Side-chain replacements in a minibinder against a Pif1-like 2B domain protein

Target, a eukaryotic DNA helicase Pif1-like 2B domain-containing protein: MPRRSRMYWSADRARDGSARDQSTLTDHPPEYLHSINIPSLPPSELALKVGAPIMLIWNLRQEGGLCNGTRLIITGLYDWNITARIIAGDYKAAEYTIPRVPLETTEGQLSFTLRRVQFPIRLCFAMTINKS

Starting binder, an 85-residue helical minibinder: MTIEEEKAVLEKRLEEVIDELLERLAKSHGPEPAYEIAFILVNQADYKNIITSKGGKPIPPRAIELAIEMLAIFKRQNELEEMQQ

The predicted pose of the binder on its target:
């Protein structure tokens, strides 16, 4: 049975488009990468609960928004995916599977590219106050 | 194969599937649309109602195959988790 509450940490890697790709990880310890908070990426730590309202993030180069898009309610928590149901309309029979996916920072956000593997979601209530 | 060994194999294969899926979709539709299309494909795989084009461009058949495999991996991972509880 999936748990009703889980903590999810991202898998982060640094990628340098220069000729020094082999040395990129040694220049950026994993603890440092996990500490990076950029509005266009989900946080490295996601504390999720069954029943929590979430919104899918499709463009992480952020227009900096509130939860205005399609909202879902988490129905299941697994190691590499979560399941959720759309809040609006008659979609009771439709459960959606949301995977962890690689998400990358854009040019100019950091001196390197952060590749974060994490659920592309936001918690609607936890993310609405002056933080987008 | 033990449950732990199978989980490790599935995790590595899932990583490979997602990377190839997103790479192929990024080539055909661009890097941002690739995420949305991958989500659509994975969630349509179980219903046999999978789109074959988006935004006026064909979706690579290999991407469809990868999405089907991705969903199958998720189902097996979830089964293995439930067997351990």
């Amino acid at each position: 049975m999936p748990r009703r509450s889980r903590m999810y940490w991202s898998a982060d890697r640094a990628r340098d488009g220069s000729a020094r790709d082999q040395s990129t990880l040694t220049d950026h310890p994993p603890e440092y990468l996990h500490s990076i908070n950029i509005p266009s990426l989900p946080p490295s730590e996601l504390a999720l609960k069954v029943g929590a309202p979430i919104m899918l993030i499709w463009n992480l180069r952020q227009e900096g928004g509130l939860c205005n898009g399609t909202r879902l309610i988490i129905t299941g928590l697994y190691d590499w995916n979560i399941t959720a149901r759309i809040i609006a309309g008659d979609y009771k029979a439709a459960e959606y599977t949301i995977p962890r996916v690689p998400l990358e920072t854009t040019e100019g956000q950091l001196s390197f590219t952060l590749r974060r593997v994490q659920f592309p979601i936001r918690l609607c209530f936890a993310m609405t106050i002056n933080k987008s | 194969m033990t449950i732990e060994e199978e989980k490790a194999v599935l995790e590595k294969r899932l990583e490979e599937v997602i990377d190839e899926l997103l790479e192929r979709l990024a080539k055909s539709h661009g890097p941002e649309p690739a995420y949305e299309i991958a989500f659509i494909l994975v969630n349509q795989a179980d219903y046999k109602n999978i789109i074959t084009s988006k935004g006026g461009k064909p979706i690579p058949p290999r991407a469809i195959e990868l999405a089907i495999e991705m969903l199958a991996i998720f189902k097996r991972q979830n089964e293995l988790e439930e067997m351990q509880q």

The site spans strands and loops of the target. In the starting design, binder helices 1 and 3 meet target W80, and helix 3 also covers target Y78, N81, T97 and P99. Helix 2 lays Y35 and F39 on a hydrophobic surface that includes target L56, W58, V101 and L103. Binder K7, D19 and E81 form salt bridges with target D79, R115 and R6, respectively. All structures and binding outcomes here are computed, and none comes from an experiment.

Round 1. The E81Q variant shows no predicted gain or loss. On helix 3, binder E81 pairs with target R6 but also lies near the like charge of target D79. Glutamine gives up the salt bridge while keeping the contact with target Y78 and the hydrogen bond to the D79 backbone. Lost attraction and relieved repulsion may cancel. The starting design remains the best design so far.

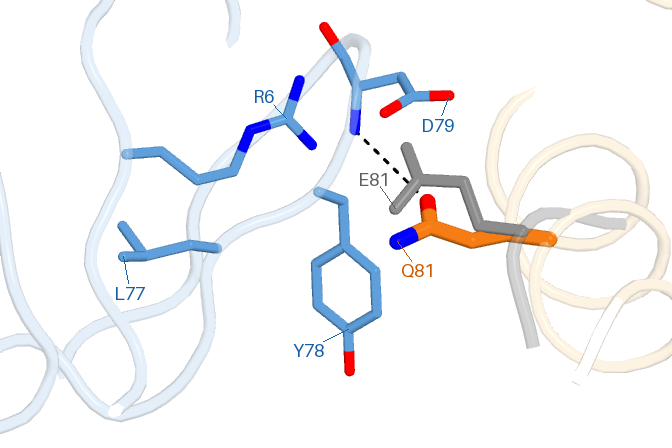
E81Q, with the old side chain in gray, the new one in orange, and target R6, L77, Y78 and D79 in blue. Here and below, any dashes link polar atoms that lie close in one sampled model; some don't hold up in repeat predictions, and the text doesn't count them.

Round 2. Under E32I and E82W, the interface is predicted to become much weaker, and both are dropped. Binder E32 on helix 2 has no stable target contact, while E82 on helix 3 only grazes target M1, P2 and Y78. The variant cannot be placed reliably on the target, and these sparse contacts do not explain the loss.

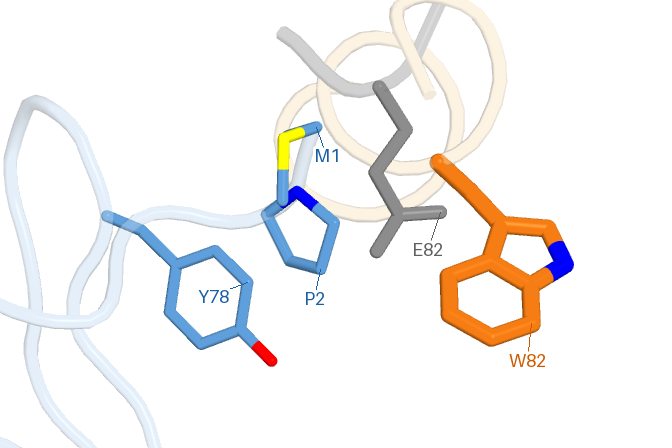
E82W beside target M1, P2 and Y78.

Round 3. N43M with E81L is likely a setback, and the pair is not kept. Binder N43 on helix 2 rests on target Y96 and hydrogen-bonds to the T97 backbone, while binder E81 engages target R6 and the D79 backbone. Nonpolar side chains cannot reproduce those polar links. That may account for the result, but the new binding geometry is uncertain and neither replacement is isolated.

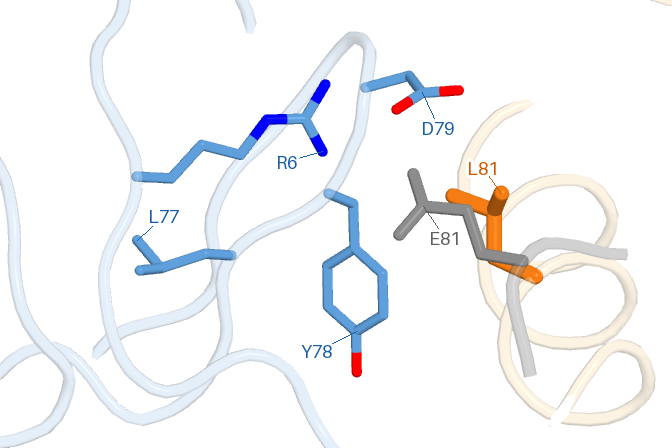
E81L with target R6, L77, Y78 and D79.

Round 4. With E36R on the binder, predicted binding is level with the best design so far, which stays unchanged. The helix 2 glutamate only brushes target W58, and arginine finds no lasting partner. Charge at this position appears to matter little in this design.

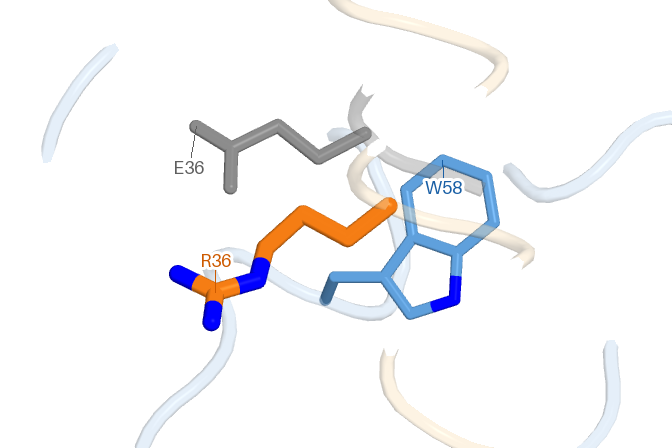
E36R near target W58.

Round 5. The binder is modified by M70L, and its computed affinity holds steady. Binder M70 on helix 3 lies against target P99, a contact the shorter, branched leucine does not maintain. Binder E81 also stops packing against target D79. Neither contact seems essential, but without a gain the methionine stays.

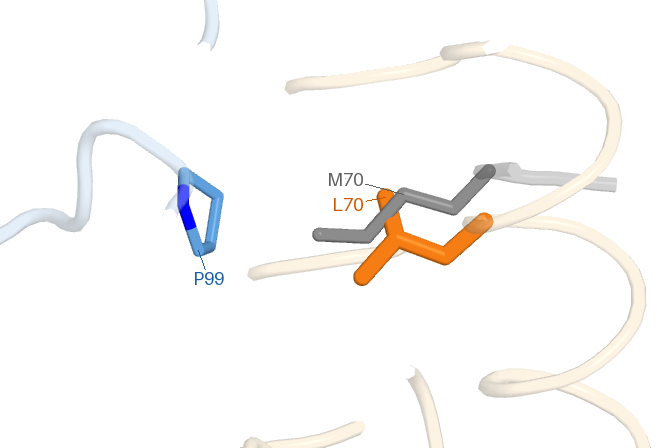
M70L near target P99.

Round 6. What N43Q does is reduce predicted binding, so asparagine is retained. Glutamine carries the same amide on a chain one carbon longer. No dependable model of the complex results, but a plausible inference is that the fit against target Y96 and the bond to the T97 backbone require the shorter reach. This also agrees with round 3, which places a longer residue here.

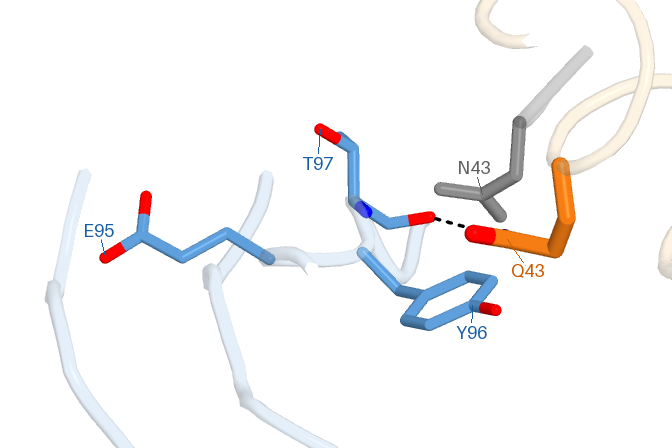
N43Q with target E95, Y96 and T97.

Round 7. The variant with Y47F and N78Y is predicted to bind worse and is discarded. Binder Y47 sits in a loop without a persistent target contact. Binder N78, on helix 3, leans on target Y78 and hydrogen-bonds to target N81. An aromatic ring may crowd this spot, although the variant's placement is unresolved and the loop replacement could contribute.

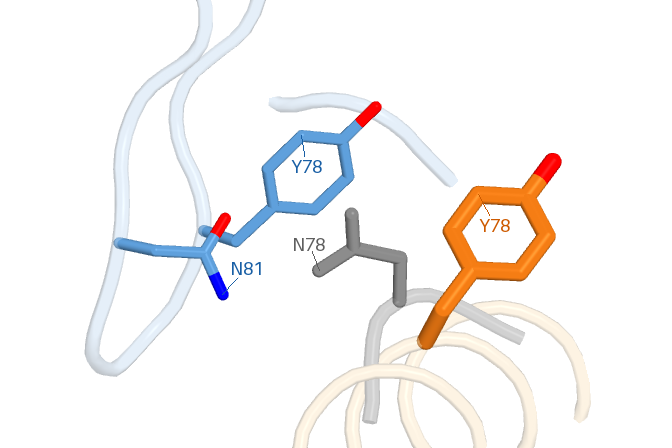
Binder N78Y beside target Y78 and N81.

Round 8. Under F39W, the interface is expected to weaken, and phenylalanine stays. Binder F39 on helix 2 nestles against target L56 and W58. Tryptophan is also aromatic, but it is larger and adds a polar ring NH. The hydrophobic patch may not accommodate it, though there is no reliable bound structure to confirm this.

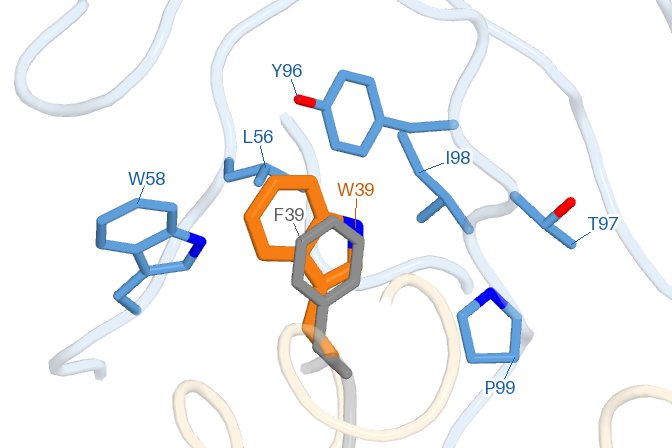
F39W among target L56, W58, Y96, T97, I98 and P99.

Round 9. F74L is predicted to be a large improvement and gives the new best design so far. Binder F74 on helix 3 contacts target W80, N81, T97 and P99. Leucine keeps all but W80, and binder L14 also loses touch with that tryptophan. Added contacts therefore do not explain the gain. A smaller, more adaptable hydrophobic side chain may let the helix settle more comfortably against the target.

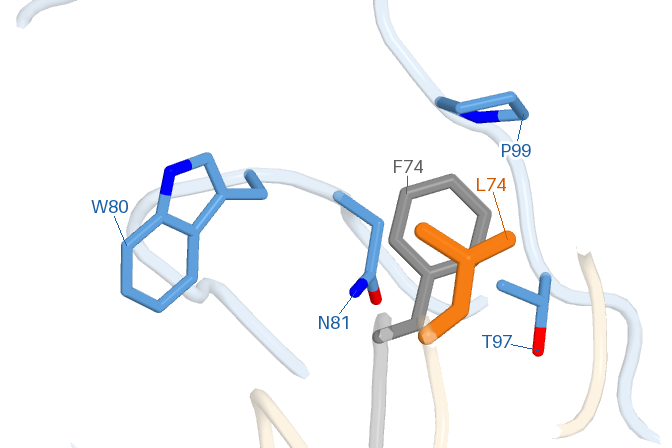
F74L among target W80, N81, T97 and P99.

Round 10. With E36W on the binder, predicted binding falls below the best design so far, and the replacement is dropped. Binder E36 now rests against target W58. Tryptophan keeps that contact and adds target Q62, while binder I18 picks up target P102. The extra packing does not account for the decline, though so bulky a ring may sit awkwardly against this largely polar loop.

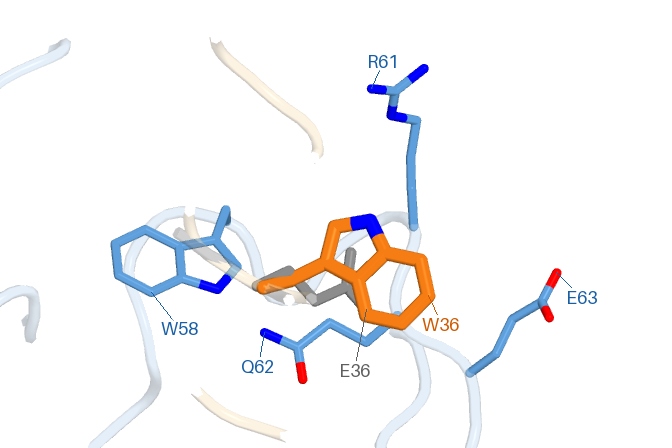
E36W with target W58, R61, Q62 and E63.

Round 11. The binder receives Q85M, and its modelled affinity falls. Its last residue, Q85, only skims target M1 and P2, whereas methionine packs against M1. A contact between chain ends, which are often mobile, may be worth little, but the reason for the loss is unclear. Glutamine is retained.

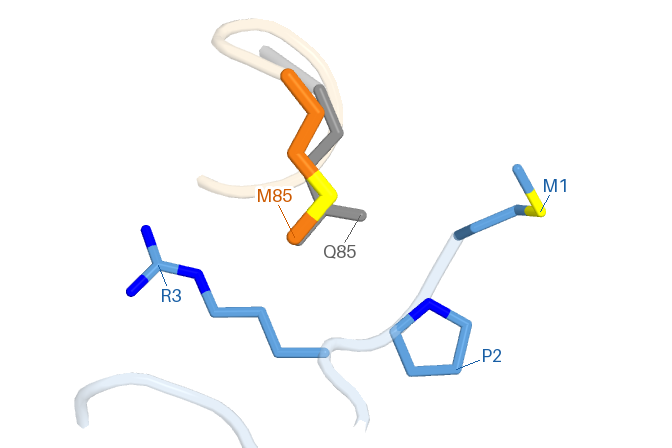
Q85M beside target M1, P2 and R3.

Round 12. The joint effect of K54Y and Q77M is to raise predicted binding, and both join F74L in the best design so far. Binder loop position 54 has no steady hold on the target with either residue. On helix 3, methionine lies against target W80 as glutamine does, and its nonpolar, polarizable side chain may suit the indole ring better. Elsewhere, binder L14 regains target W80, binder I18 gains target P102, and binder E36 shifts from target W58 to L60. Binder L74 leaves target T97 and P99 and now lies against W80 and N81. The benefit cannot be assigned to either replacement alone.

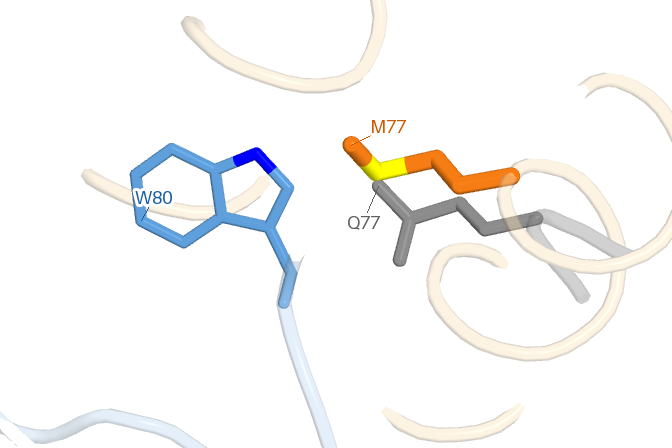
Q77M beside target W80.

Round 13. The variant with E23R and E65Q is predicted to bind about equally well and is not adopted. Neither binder position, on helices 1 and 3 respectively, engages the target consistently before or after, which probably explains the tolerance for altered charge. Binder E15 gains contact with target W80, while binder E36 loses its packing against target R61.

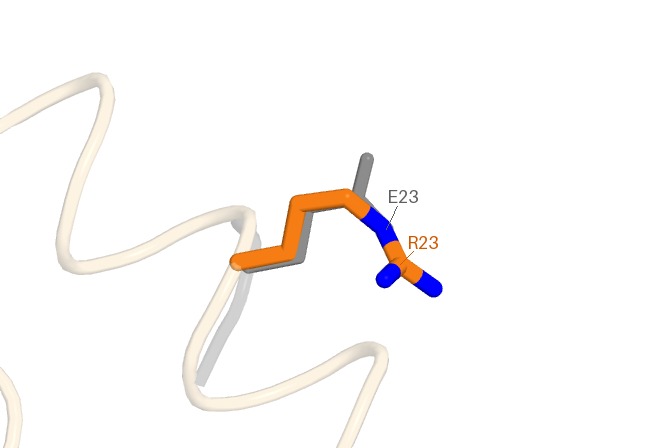
E23R, with no target residue near enough to be drawn.

Round 14. Under L74G and E81M, the modelled interface becomes much weaker, and neither is kept. Glycine trades the leucine's packing against target W80 and N81 for a backbone hydrogen bond to W80, and it generally destabilizes helices. Methionine still touches target Y78 and D79 but forfeits the R6 salt bridge and the bond to the D79 backbone. Target W80 also gains binder M70 as a neighbour and loses binder E11. Either replacement could drive the loss.

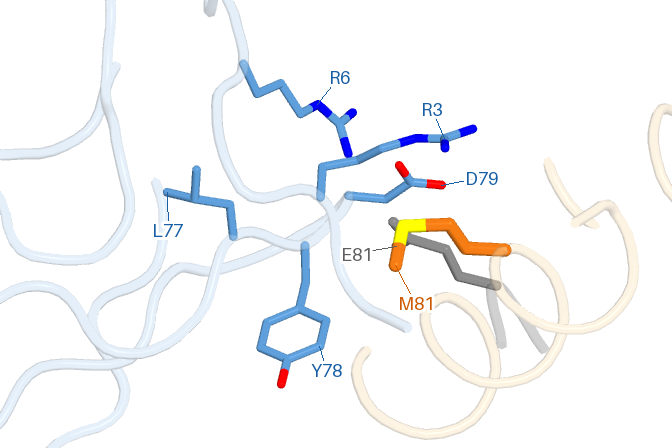
E81M with target R3, R6, L77, Y78 and D79.

Round 15. I40V with N78F is likely a severe setback, and both are dropped. Binder I40 on helix 2 contacts target Q62, and valine has a shorter reach. Phenylalanine at binder position 78 cannot supply the hydrogen bond to target N81. The complex is too uncertain to show new contacts. As in round 7, a ring at 78 is suspect, but again it is not tested alone.

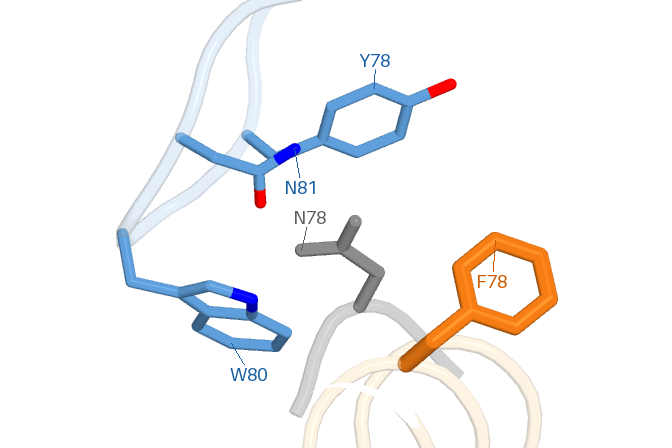
Binder N78F with target Y78, W80 and N81.

Round 16. With L74V on the binder, predicted binding goes down, so leucine stays. Valine reaches target N81 but no longer W80. On helix 2, binder F39 and N43 lose their packing against target I98 and T97, respectively, although binder Y35 gains packing against target P102. Valine is shorter and less suited to helices. Taken with the phenylalanine and glycine variants, this suggests that leucine is near the preferred size.

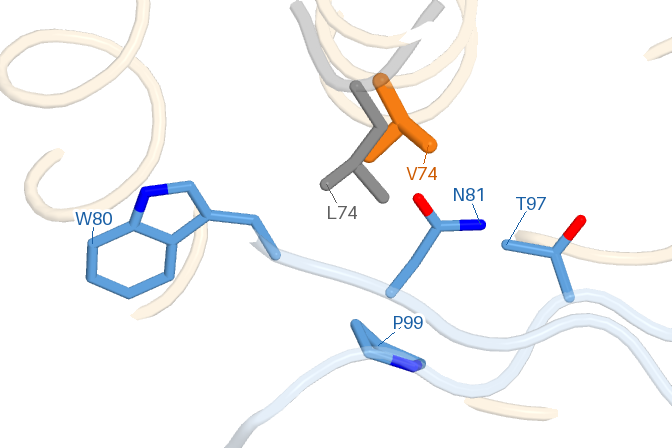
L74V among target W80, N81, T97 and P99.

Round 17. The binder is modified by A34K and L71K, and its expected affinity holds steady. Position 34 on helix 2 remains without a regular target partner, and position 71 on helix 3 just grazes target T97 with either side chain. Binder Y35 adds a hydrogen bond to the backbone of target E104, with no evident benefit. Both lysines appear peripheral, and neither is carried forward.

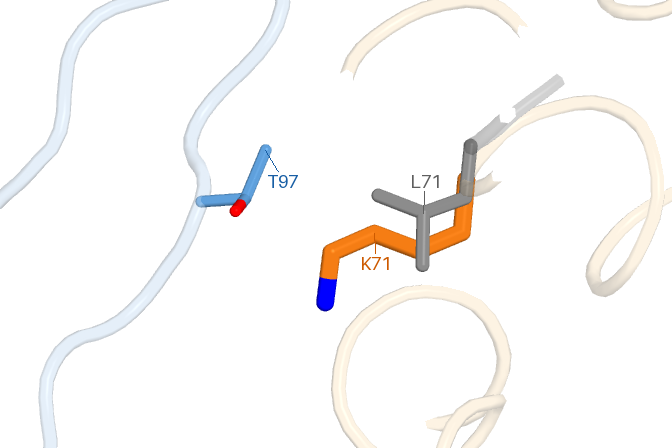
L71K near target T97.

Round 18. What E36Y and N78M do together is leave predicted binding about where it is, so neither is adopted. Tyrosine contacts target W58 in place of the glutamate's links to target L60 and R61. Methionine packs against target Y78 and N81 without the hydrogen bond. Binder F39 loses target L60 and I98, and binder N43 stops packing against target T97. Unless the replacements offset each other, the bond to N81 is dispensable, which points to ring bulk as the possible difficulty in rounds 7 and 15.

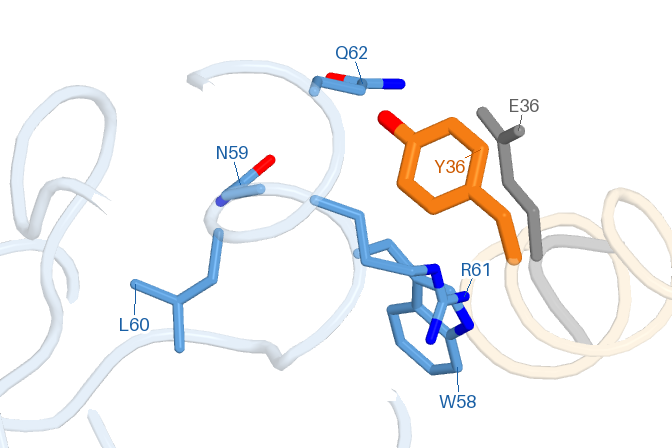
E36Y with target W58, N59, L60, R61 and Q62.

Round 19. The variant with I18T and L71K brings no computed gain or loss and is not kept. On helix 1, threonine reduces the isoleucine's packing against target P102 to a glancing touch. Binder position 71 again only brushes target T97, and binder E36 loses its packing against target R61. Close contact at binder position 18 seems to contribute little.

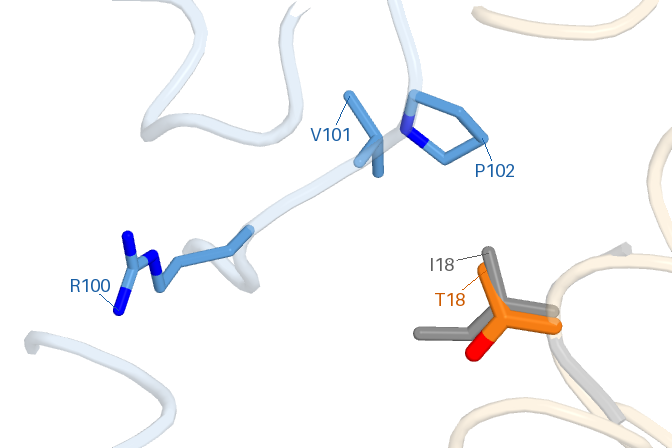
I18T with target R100, V101 and P102.

The best design overall comes from round 12. It carries K54Y, F74L and Q77M and is predicted, with a confidently modelled interface, to bind far better than the starting design.

Final binder: MTIEEEKAVLEKRLEEVIDELLERLAKSHGPEPAYEIAFILVNQADYKNIITSYGGKPIPPRAIELAIEMLAILKRMNELEEMQQ

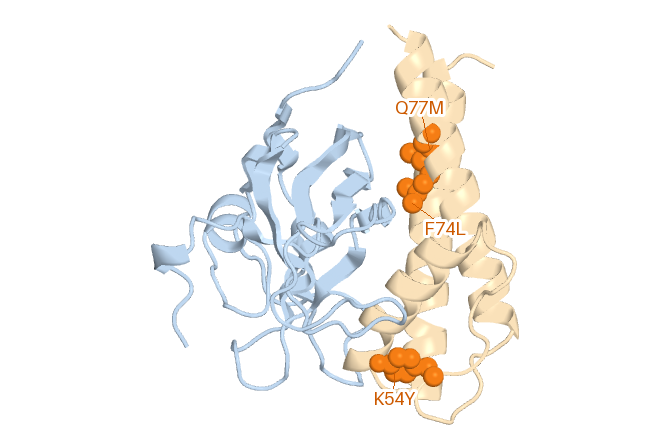
The final complex, with the target in pale blue, the binder in pale orange, and side chains that differ from the start as orange spheres.

The predictions favor a binder that meets target W80 and N81 with medium-sized hydrophobic side chains on helix 3. Leucine at binder position 74 has the clearest support, outperforming both phenylalanine and valine. Binder M77, supported only in combination with Y54, joins E11 and L14 around the same tryptophan. Further along the helix, binder position 78 accepts asparagine and apparently methionine. Position 81 accepts glutamate or glutamine, both of which bond to the backbone of target D79, so the salt bridge to target R6 appears optional.

On helix 2, the predictions favor phenylalanine at 39, against target L56, L60, Y96 and I98, and the short amide of N43, bonded to the backbone of target T97. Binder Y35 covers target W58, V101 and L103, and binder K7 and D19 pair with target D79 and R115, although no round tests these binder residues.

The replacements to avoid, on predicted binding, are tryptophan at binder position 36 or 39, a longer side chain at 43, a small one at 74 and methionine at 85. Aromatic rings at 78, nonpolar residues at 81 and the combination of E32I with E82W are also disfavored, on the less direct evidence of paired replacements. Across this site, a side chain of fitting size appears to matter more than additional contact.